The target is an SDR family oxidoreductase from Streptomyces.

Target sequence: MTAPPLSGLRAVVTGGASGIGLAVARMLDAHGVAVAVLDRNADAVPGTLTALRADVGDDASVREAVGAAAATLGGIDILVNNAGIGAAGTVEDNPDDQWHDVLDVNVLGVVRTTRAALPPL

Starting nanobody, numbered sequentially along the chain: DVQLVESGGGLVQPGGSLRLSCAYSGSIPSIRFMDWYRQAPGKERELVAGIYVRSSNKADSTNYADSVKGRFTISRDSAKNTVYLQMNSLKPEDTAVYYCNAQLYRDGKQVSYWGQGTQVTVSS

Predicted complex (target, then binder):
């Protein structure tokens, strides 16, 4: 089975304003995918991509941003869960709430985004 | 229908500190993102720091550009309808016009409101 053309598909990329997420978003765009980027730094996204401010650490933020992305794109075919944070520093210096924030963003953020994206398919 | 007024800019030597204020008013029942942006001469506007007002029982969420992490702190005083940017250890590279921005979702659309900007100059 050959891969179908991607043109006309609609994608949401979390953490898409920089790094790997931006590279993914640009690659999808180059293949004719309509892309919406969700990021806390959404203004850094190239002007040809839809960019929406979102905090994957908060369910209300994710629902609003994914809803706006779905409305803008006319639906969602692809979800790329790329948003994540790290904890810089040492084990003895980083407080537990910093580690909880890492897990909240990196693990629960995927859950929140996936949950919000399932209805628009 | 949202108004933003920045203040606190000025001239400061390298290593110095400034605190910017953004007073907001108007019909803002659903504002969730308040941000500081900056634009240096000849460069595009960039996000410096943002604050998201999370759901009840959660602390506000903050984020920072890599270039300012550890030096700048964004904070909010809801009683005064004001967002602050505390800028420490200032460098010449921080010279720019700083803008306050508020973002909210209305009718499935992201809407932005901008202040007039305040000049920060870091001069050796």
């Amino acid at each position: 089975m050959t891969a179908p053309p991607l043109s006309g598909l609609r994608a949401v990329v979390t953490g898409g304003a920089s790094g790997i997420g931006l590279a993914v978003a640009r690659m999808l765009d180059a293949h004719g995918v309509a892309v919406a980027v969700l990021d806390r730094n959404a203004d850094a996204v190239p002007g040809t991509l839809t960019a929406l401010r979102a905090d994957v650490g908060d369910d209300a933020s994710v629902r609003e941003a994914v809803g706006a992305a779905a409305a803008t794109l006319g639906g969602i075919d692809i979800l790329v869960n790329n948003a994540g944070i790290g904890a810089a520093g040492t084990v003895e210096d980083n407080p537990d709430d910093q580690w909880h924030d890492v897990l909240d963003v990196n693990v629960l953020g995927v859950v929140r985004t996936t949950r919000a994206a399932l209805p628009p398919l | 229908d949202v108004q933003l007024v920045e203040s606190g800019g000025g001239l400061v030597q390298p290593g110095g500190s400034l605190r910017l204020s953004c007073a907001y008013s108007g019909s803002i029942p659903s504002i969730r993102f308040m941000d500081w942006y900056r634009q240096a001469p000849g460069k595009e506007r960039e996000l410096v720091a943002g604050i998201y007002v999370r759901s009840s029982n959660k602390a506000d969420s903050t984020n920072y550009a890599d270039s300012v992490k550890g030096r700048f702190t964004i904070s909010r005083d809801s009683a005064k309808n004001t967002v602050y940017l505390q800028m420490n250890s200032l460098k010449p590279e921080d010279t720019a016009v700083y803008y306050c921005n508020a973002q909210l979702y209305r009718d499935g659309k992201q809407v932005s409101y901008w202040g007039q900007g305040t000049q920060v100059t870091v001069s050796s």

All structures and binding effects here come from computation, not measurement.

True or false: the variant with R54→N and S55→Y is predicted to bind less tightly than the starting design.

Result: True. In the binder's CDR2 loop, R54 forms a salt bridge with target D55 and rests against target D58, to which binder S55 hydrogen-bonds. The variant has no reliable pose, so its contacts are unknown. Losing a positive charge and crowding this acidic loop could both hurt. The starting design stays.

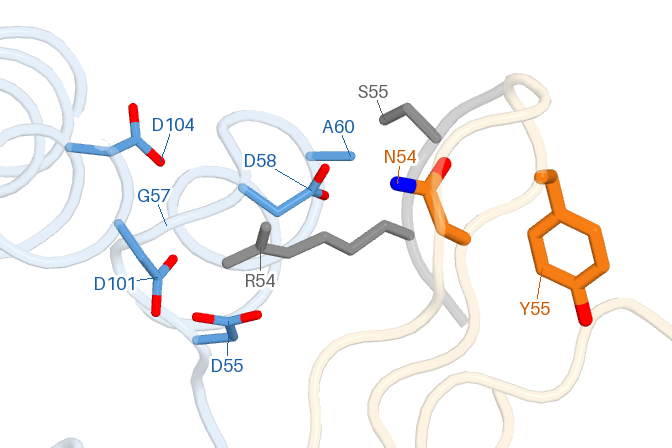
R54→N and S55→Y laid onto the earlier pose near target D55 and D58, with old side chains gray, new ones orange and target residues blue. In every panel, a dashed line is a polar contact in that particular model; a bond that most other predictions lack is treated as absent in the text.

Would Y52→V with R54→I make the binder better?

Result: Probably not; predicted binding is worse. Binder Y52, also in CDR2, lies against target D55, D58 and S61 and hydrogen-bonds to D58. Neither new side chain can form hydrogen bonds or salt bridges, and the model cannot place the variant with confidence. Either swap could be responsible.

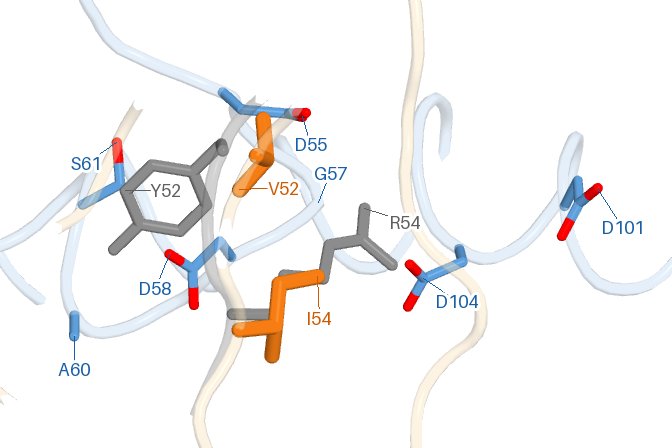
Y52→V and R54→I near target D55, D58 and S61.

In what direction, if any, would F33→I with G108→D move predicted binding?

Result: Downward. The binder's F33, in CDR1, sits against target R53 and A54, while its G108, in CDR3, only grazes target A68. No dependable pose emerges. A branched isoleucine may cover the surface less well than a flat ring, and aspartate brings a charge toward a nonpolar spot.

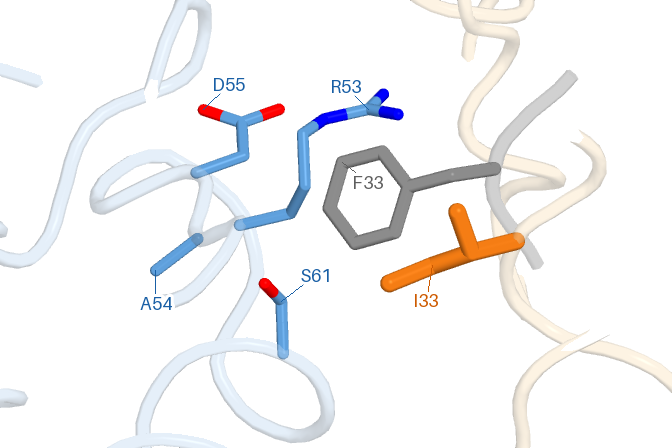
F33→I beside target R53 and A54.

Is predicted binding worse or better with Y105→E and G108→L?

Result: Worse. Binder Y105 in CDR3 lies along a target helix at E64, A65 and A68, and hydrogen-bonds to the backbone of target R53. Glutamate would trade that ring for a negative charge near E64, while leucine adds bulk in place of glycine. The variant's placement is uncertain.

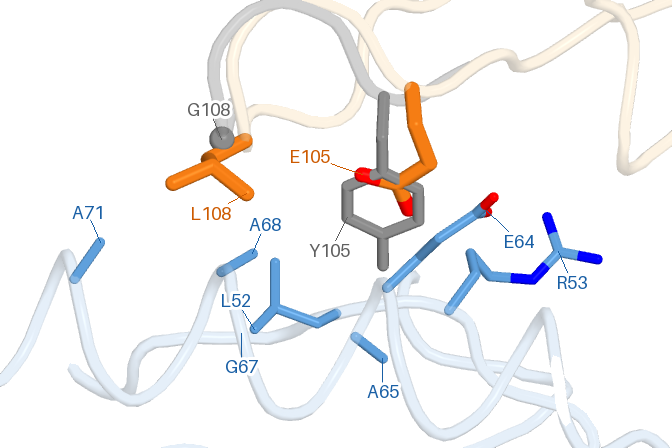
Y105→E and G108→L near target E64, A65 and A68.

Do R32→D and F33→L weaken or strengthen the modelled association?

Result: They weaken it, leaving no convincing pose. Binder R32 in CDR1 forms a salt bridge with target E64, so reversing its charge would be expected to turn attraction into repulsion. The neighboring aromatic ring goes too, so the charge cannot take all the blame.

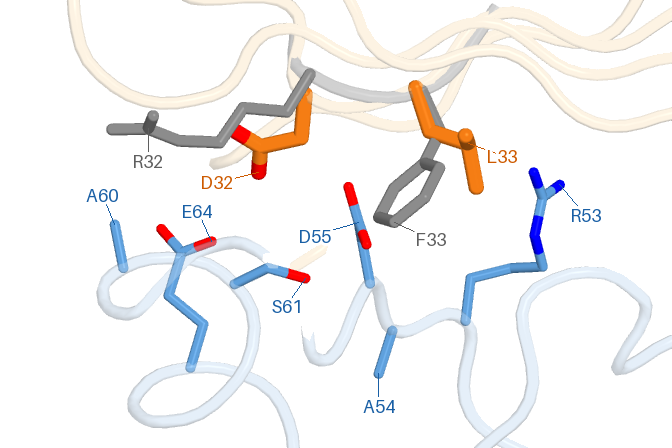
R32→D and F33→L laid onto the earlier pose near target R53, A54 and E64.

True or false: with Y52→I and R54→I, the binder is expected to hold the target less tightly than the best design so far does.

Result: True. Isoleucine at binder position 52 does not rescue the pairing with R54→I, and the pose is again unresolved. Both failed pairs give up the salt bridge to target D55, a plausible shared cause, but neither tests position 52 alone.

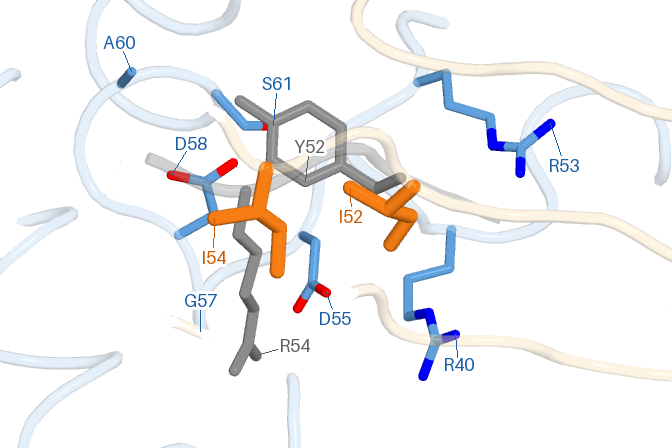
Y52→I and R54→I near target D55, D58 and S61.

Would F33→R with S55→E improve the binder?

Result: Probably not; it looks worse in the prediction, with no trustworthy pose. Both swaps risk putting like charges together. Arginine replaces the ring beside target R53, and glutamate replaces the serine that hydrogen-bonds to target D58.

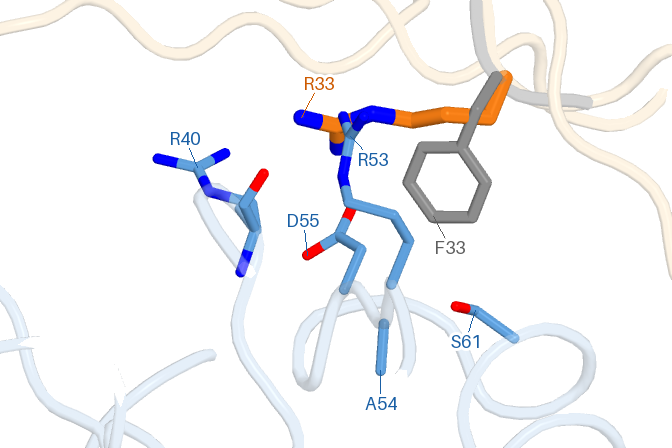
F33→R laid onto the earlier pose near target R53 and A54.

Which way, if at all, would R32→K with D35→W shift computed binding?

Result: Downward. Binder D35 forms a salt bridge with target R53, which bulky, neutral tryptophan cannot replace. Lysine keeps a positive charge for target E64, making D35→W the likelier culprit, though without a firm pose that is only an inference.

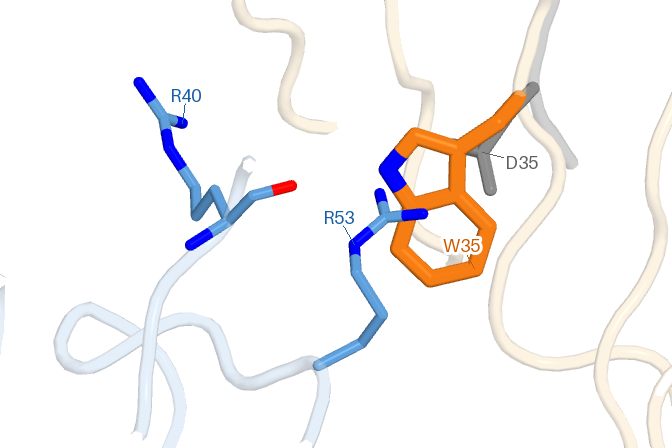
D35→W laid onto the earlier pose near target R40 and R53.

Is modelled binding worse or better with R54→K and Y105→V?

Result: Worse, and the variant cannot be placed reliably. Lysine preserves the charge facing target D55 but lacks arginine's broad hydrogen-bonding tip. Valine is probably too short both to cover the target helix and to reach the strand beside it, as tyrosine does.

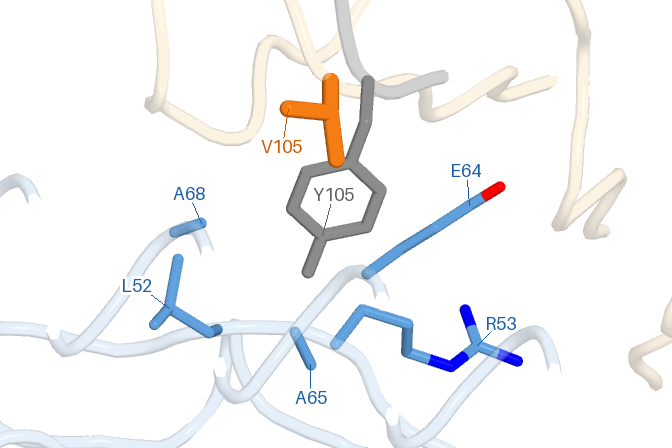
Y105→V near target R53, E64, A65 and A68.

Does the variant with D35→Y and G108→S weaken or strengthen the predicted association?

Result: It weakens it. Serine is a modest change at a binder position that hardly meets the target, whereas tyrosine removes the acidic partner of target R53. No clear pose remains, but suspicion again falls on the lost salt bridge.

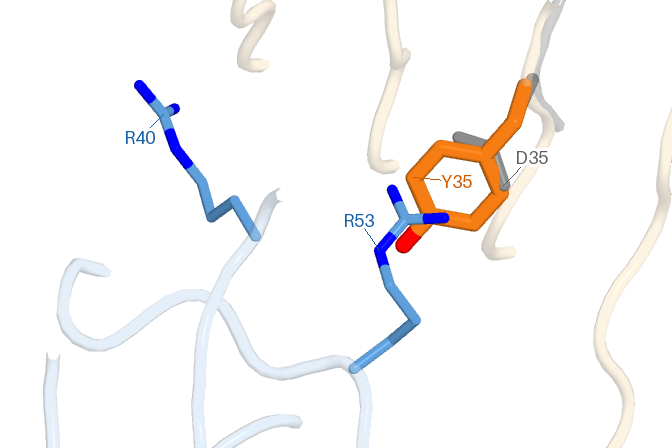
D35→Y laid onto the earlier pose near target R40 and R53.

True or false: F33→Y with Y105→T lowers predicted affinity relative to the best design so far.

Result: True, and the binding geometry is uncertain. The first swap keeps the ring against target R53 and A54, adding only a hydroxyl. The second may matter more: threonine has a hydroxyl too, but little of tyrosine's reach or surface for covering the target helix.

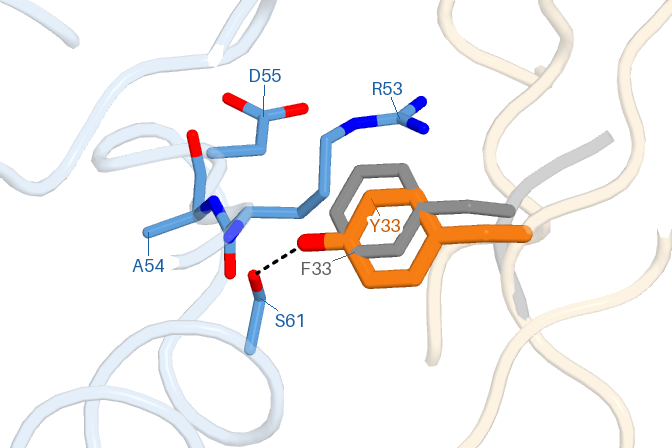
F33→Y beside target R53 and A54.

Would F33→H and D35→N make a better binder?

Result: Probably not; computed binding is worse. Both original residues contact target R53. Histidine offers a smaller, more polar ring, and asparagine keeps aspartate's shape without its charge. Even these mild swaps leave no credible pose, hinting that this arginine is particular about its partners.

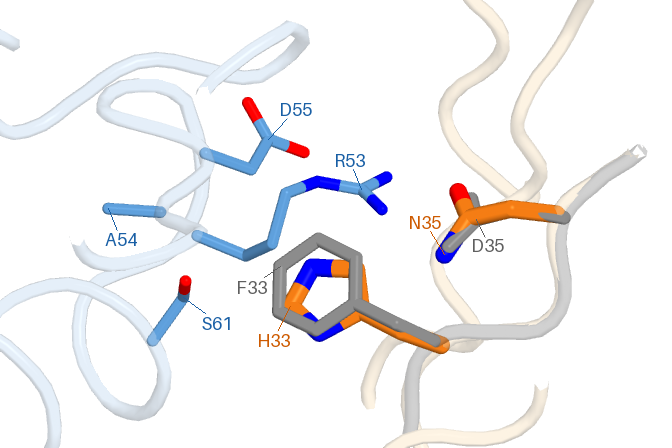
F33→H and D35→N laid onto the earlier pose near target R53 and A54.

In what direction, if any, would Y105→L with Q110→I move expected binding?

Result: Downward, with the pose in doubt. Binder Q110 in CDR3 nestles against target L52 and R53 and, like Y105, hydrogen-bonds to R53's backbone. Leucine and isoleucine offer nonpolar surface, but their side chains cannot satisfy the polar edge of a strand.

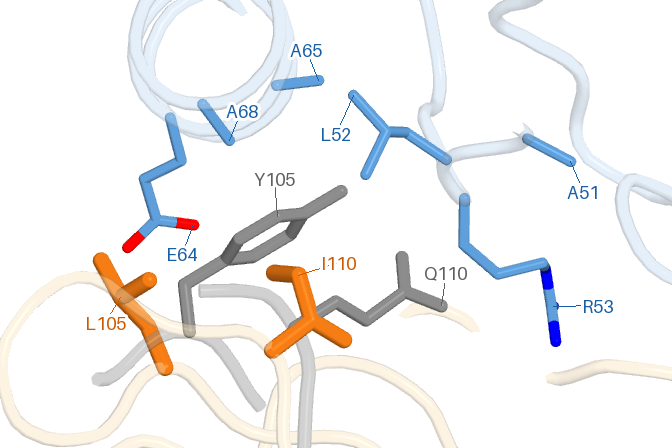
Y105→L and Q110→I laid onto the earlier pose near target L52, R53 and A68.

Is predicted binding worse or better with K58→L and Y105→L?

Result: Worse. Binder K58 in CDR2 hydrogen-bonds to the backbone of target G57 but sits close to the similarly charged target R112. Leucine would remove that repulsion along with any side-chain hydrogen bond. With Y105 also replaced and no settled pose, the trade cannot be judged separately.

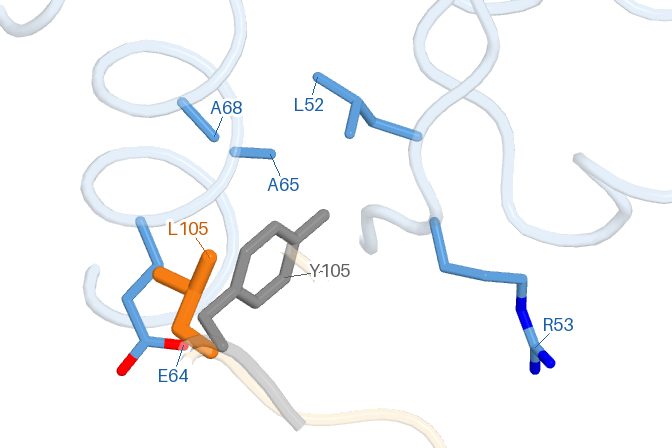
Y105→L near target R53, E64, A65 and A68.

Do F33→Q and Q103→W weaken or strengthen the computed association?

Result: They weaken it. Binder F33 and CDR3's Q103 both lean on target R53. The swaps take a ring from one position and put a larger one at the other, which may spoil the fit around the arginine. The model finds no secure placement.

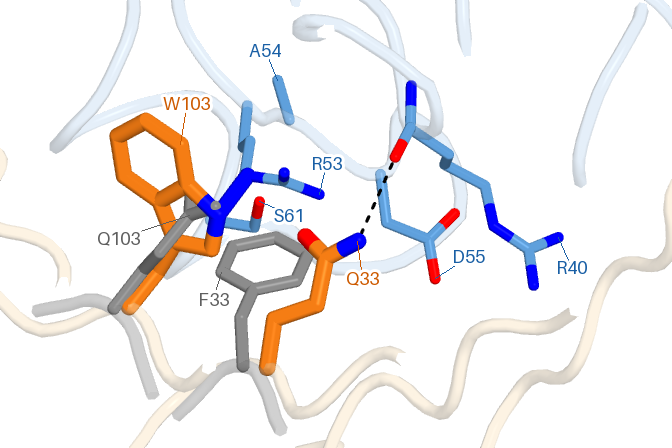
F33→Q and Q103→W laid onto the earlier pose near target R53 and A54.

True or false: the variant with G50→M and G108→A is predicted to bind less tightly than the best design so far.

Result: False; it is predicted to bind more tightly. Binder G50 in CDR2 only skims target R53, whereas M50 packs against target R40, plausibly filling spare room. A108 lightly brushes target G67 and A71 as well as A68.

Elsewhere, binder Q103 gains a hydrogen bond to target R53, Y105 now rests on target L52, and Q110 hydrogen-bonds to the backbone of target A51. CDR3 seems to sit more snugly, though neither swap can be credited alone. Both are carried forward.

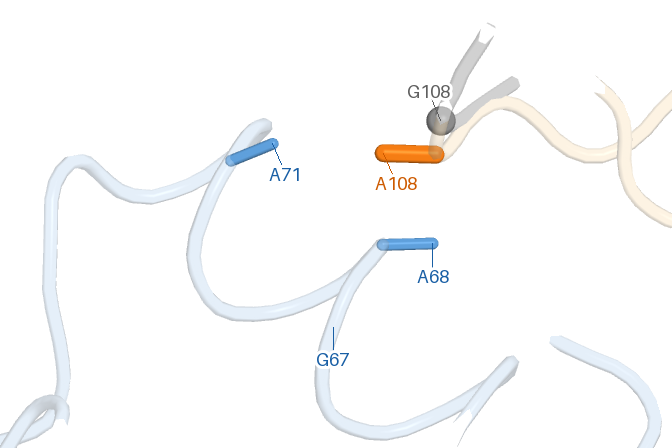
G108→A beside target G67, A68 and A71.

Would adding S30→R and S56→W improve the binder?

Result: Probably not; predicted binding is worse. The binder's S30 and S56 make only glancing contact with target E64 and D58, respectively. Arginine might seem a natural partner for E64, but neither larger side chain finds a lasting contact. The contacts do not explain the drop, and both serines stay.

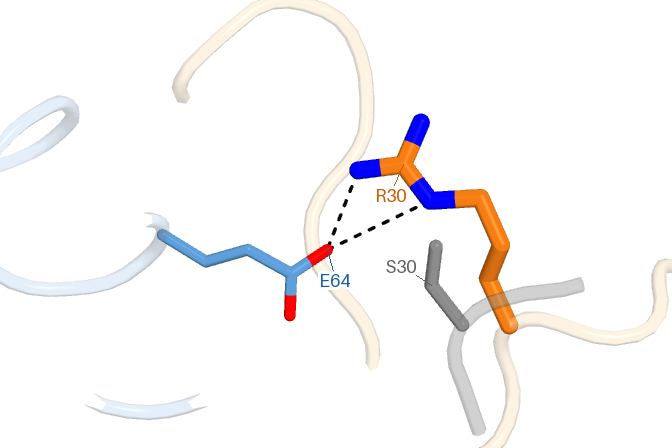
S30→R near target E64.

In what direction, if any, would P29→S with Y52→A move predicted binding?

Result: Upward, by a large margin. Binder position 29 has no stable target contact before or after. A52 still touches target D55 but gives up tyrosine's contacts with target D58 and S61. Meanwhile binder R32 settles against target S61, and binder R54 gains packing on target G57 and a salt bridge with target D101. Binder Q110 stops packing against target R53.

Removing the ring may let neighboring arginines settle in, and replacing proline may relax CDR1, but the effects cannot be separated. The earlier valine and isoleucine at position 52 both came with R54→I, so they never showed that tyrosine was needed. Both swaps are kept.

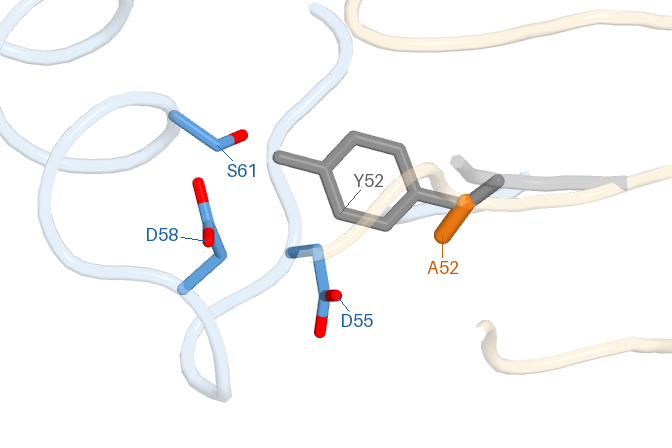
Y52→A near target D55, D58 and S61.

The best design overall carries P29→S, G50→M, Y52→A and G108→A. It is predicted to bind far better than the start, with moderate confidence in the modelled interface.

Final sequence: DVQLVESGGGLVQPGGSLRLSCAYSGSISSIRFMDWYRQAPGKERELVAMIAVRSSNKADSTNYADSVKGRFTISRDSAKNTVYLQMNSLKPEDTAVYYCNAQLYRDAKQVSYWGQGTQVTVSS

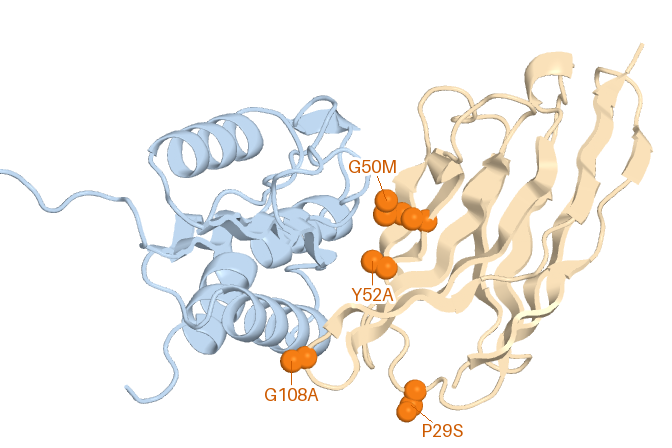
The final complex, with the target pale blue, the binder pale orange and the side chains that differ from the start as orange spheres.

For this target, the predictions favor surrounding its R53 with an acid at binder position 35, phenylalanine at 33 and glutamine at 103. Binder Y105 and Q110 hydrogen-bond to the same strand's backbone, with the tyrosine also covering the adjacent helix. The target's acidic residues call for positive or hydrogen-bonding partners: binder R32 for E64, R54 for D55 and D101, S55 for D58, and K58, which in the final model pairs with D104. In the framework, binder Y37, L47 and S61 meet target D43, N41 and R40, respectively, though none was varied.

Around these anchors, the predictions favor methionine at binder position 50, alanine at 52 and 108, and serine at 29. They discourage replacing F33, D35, R54 or Y105, bringing like charges together, and adding bulk at the marginal positions 30 and 56. Because every swap came in a pair, these preferences are firmer for the combinations than for any single residue.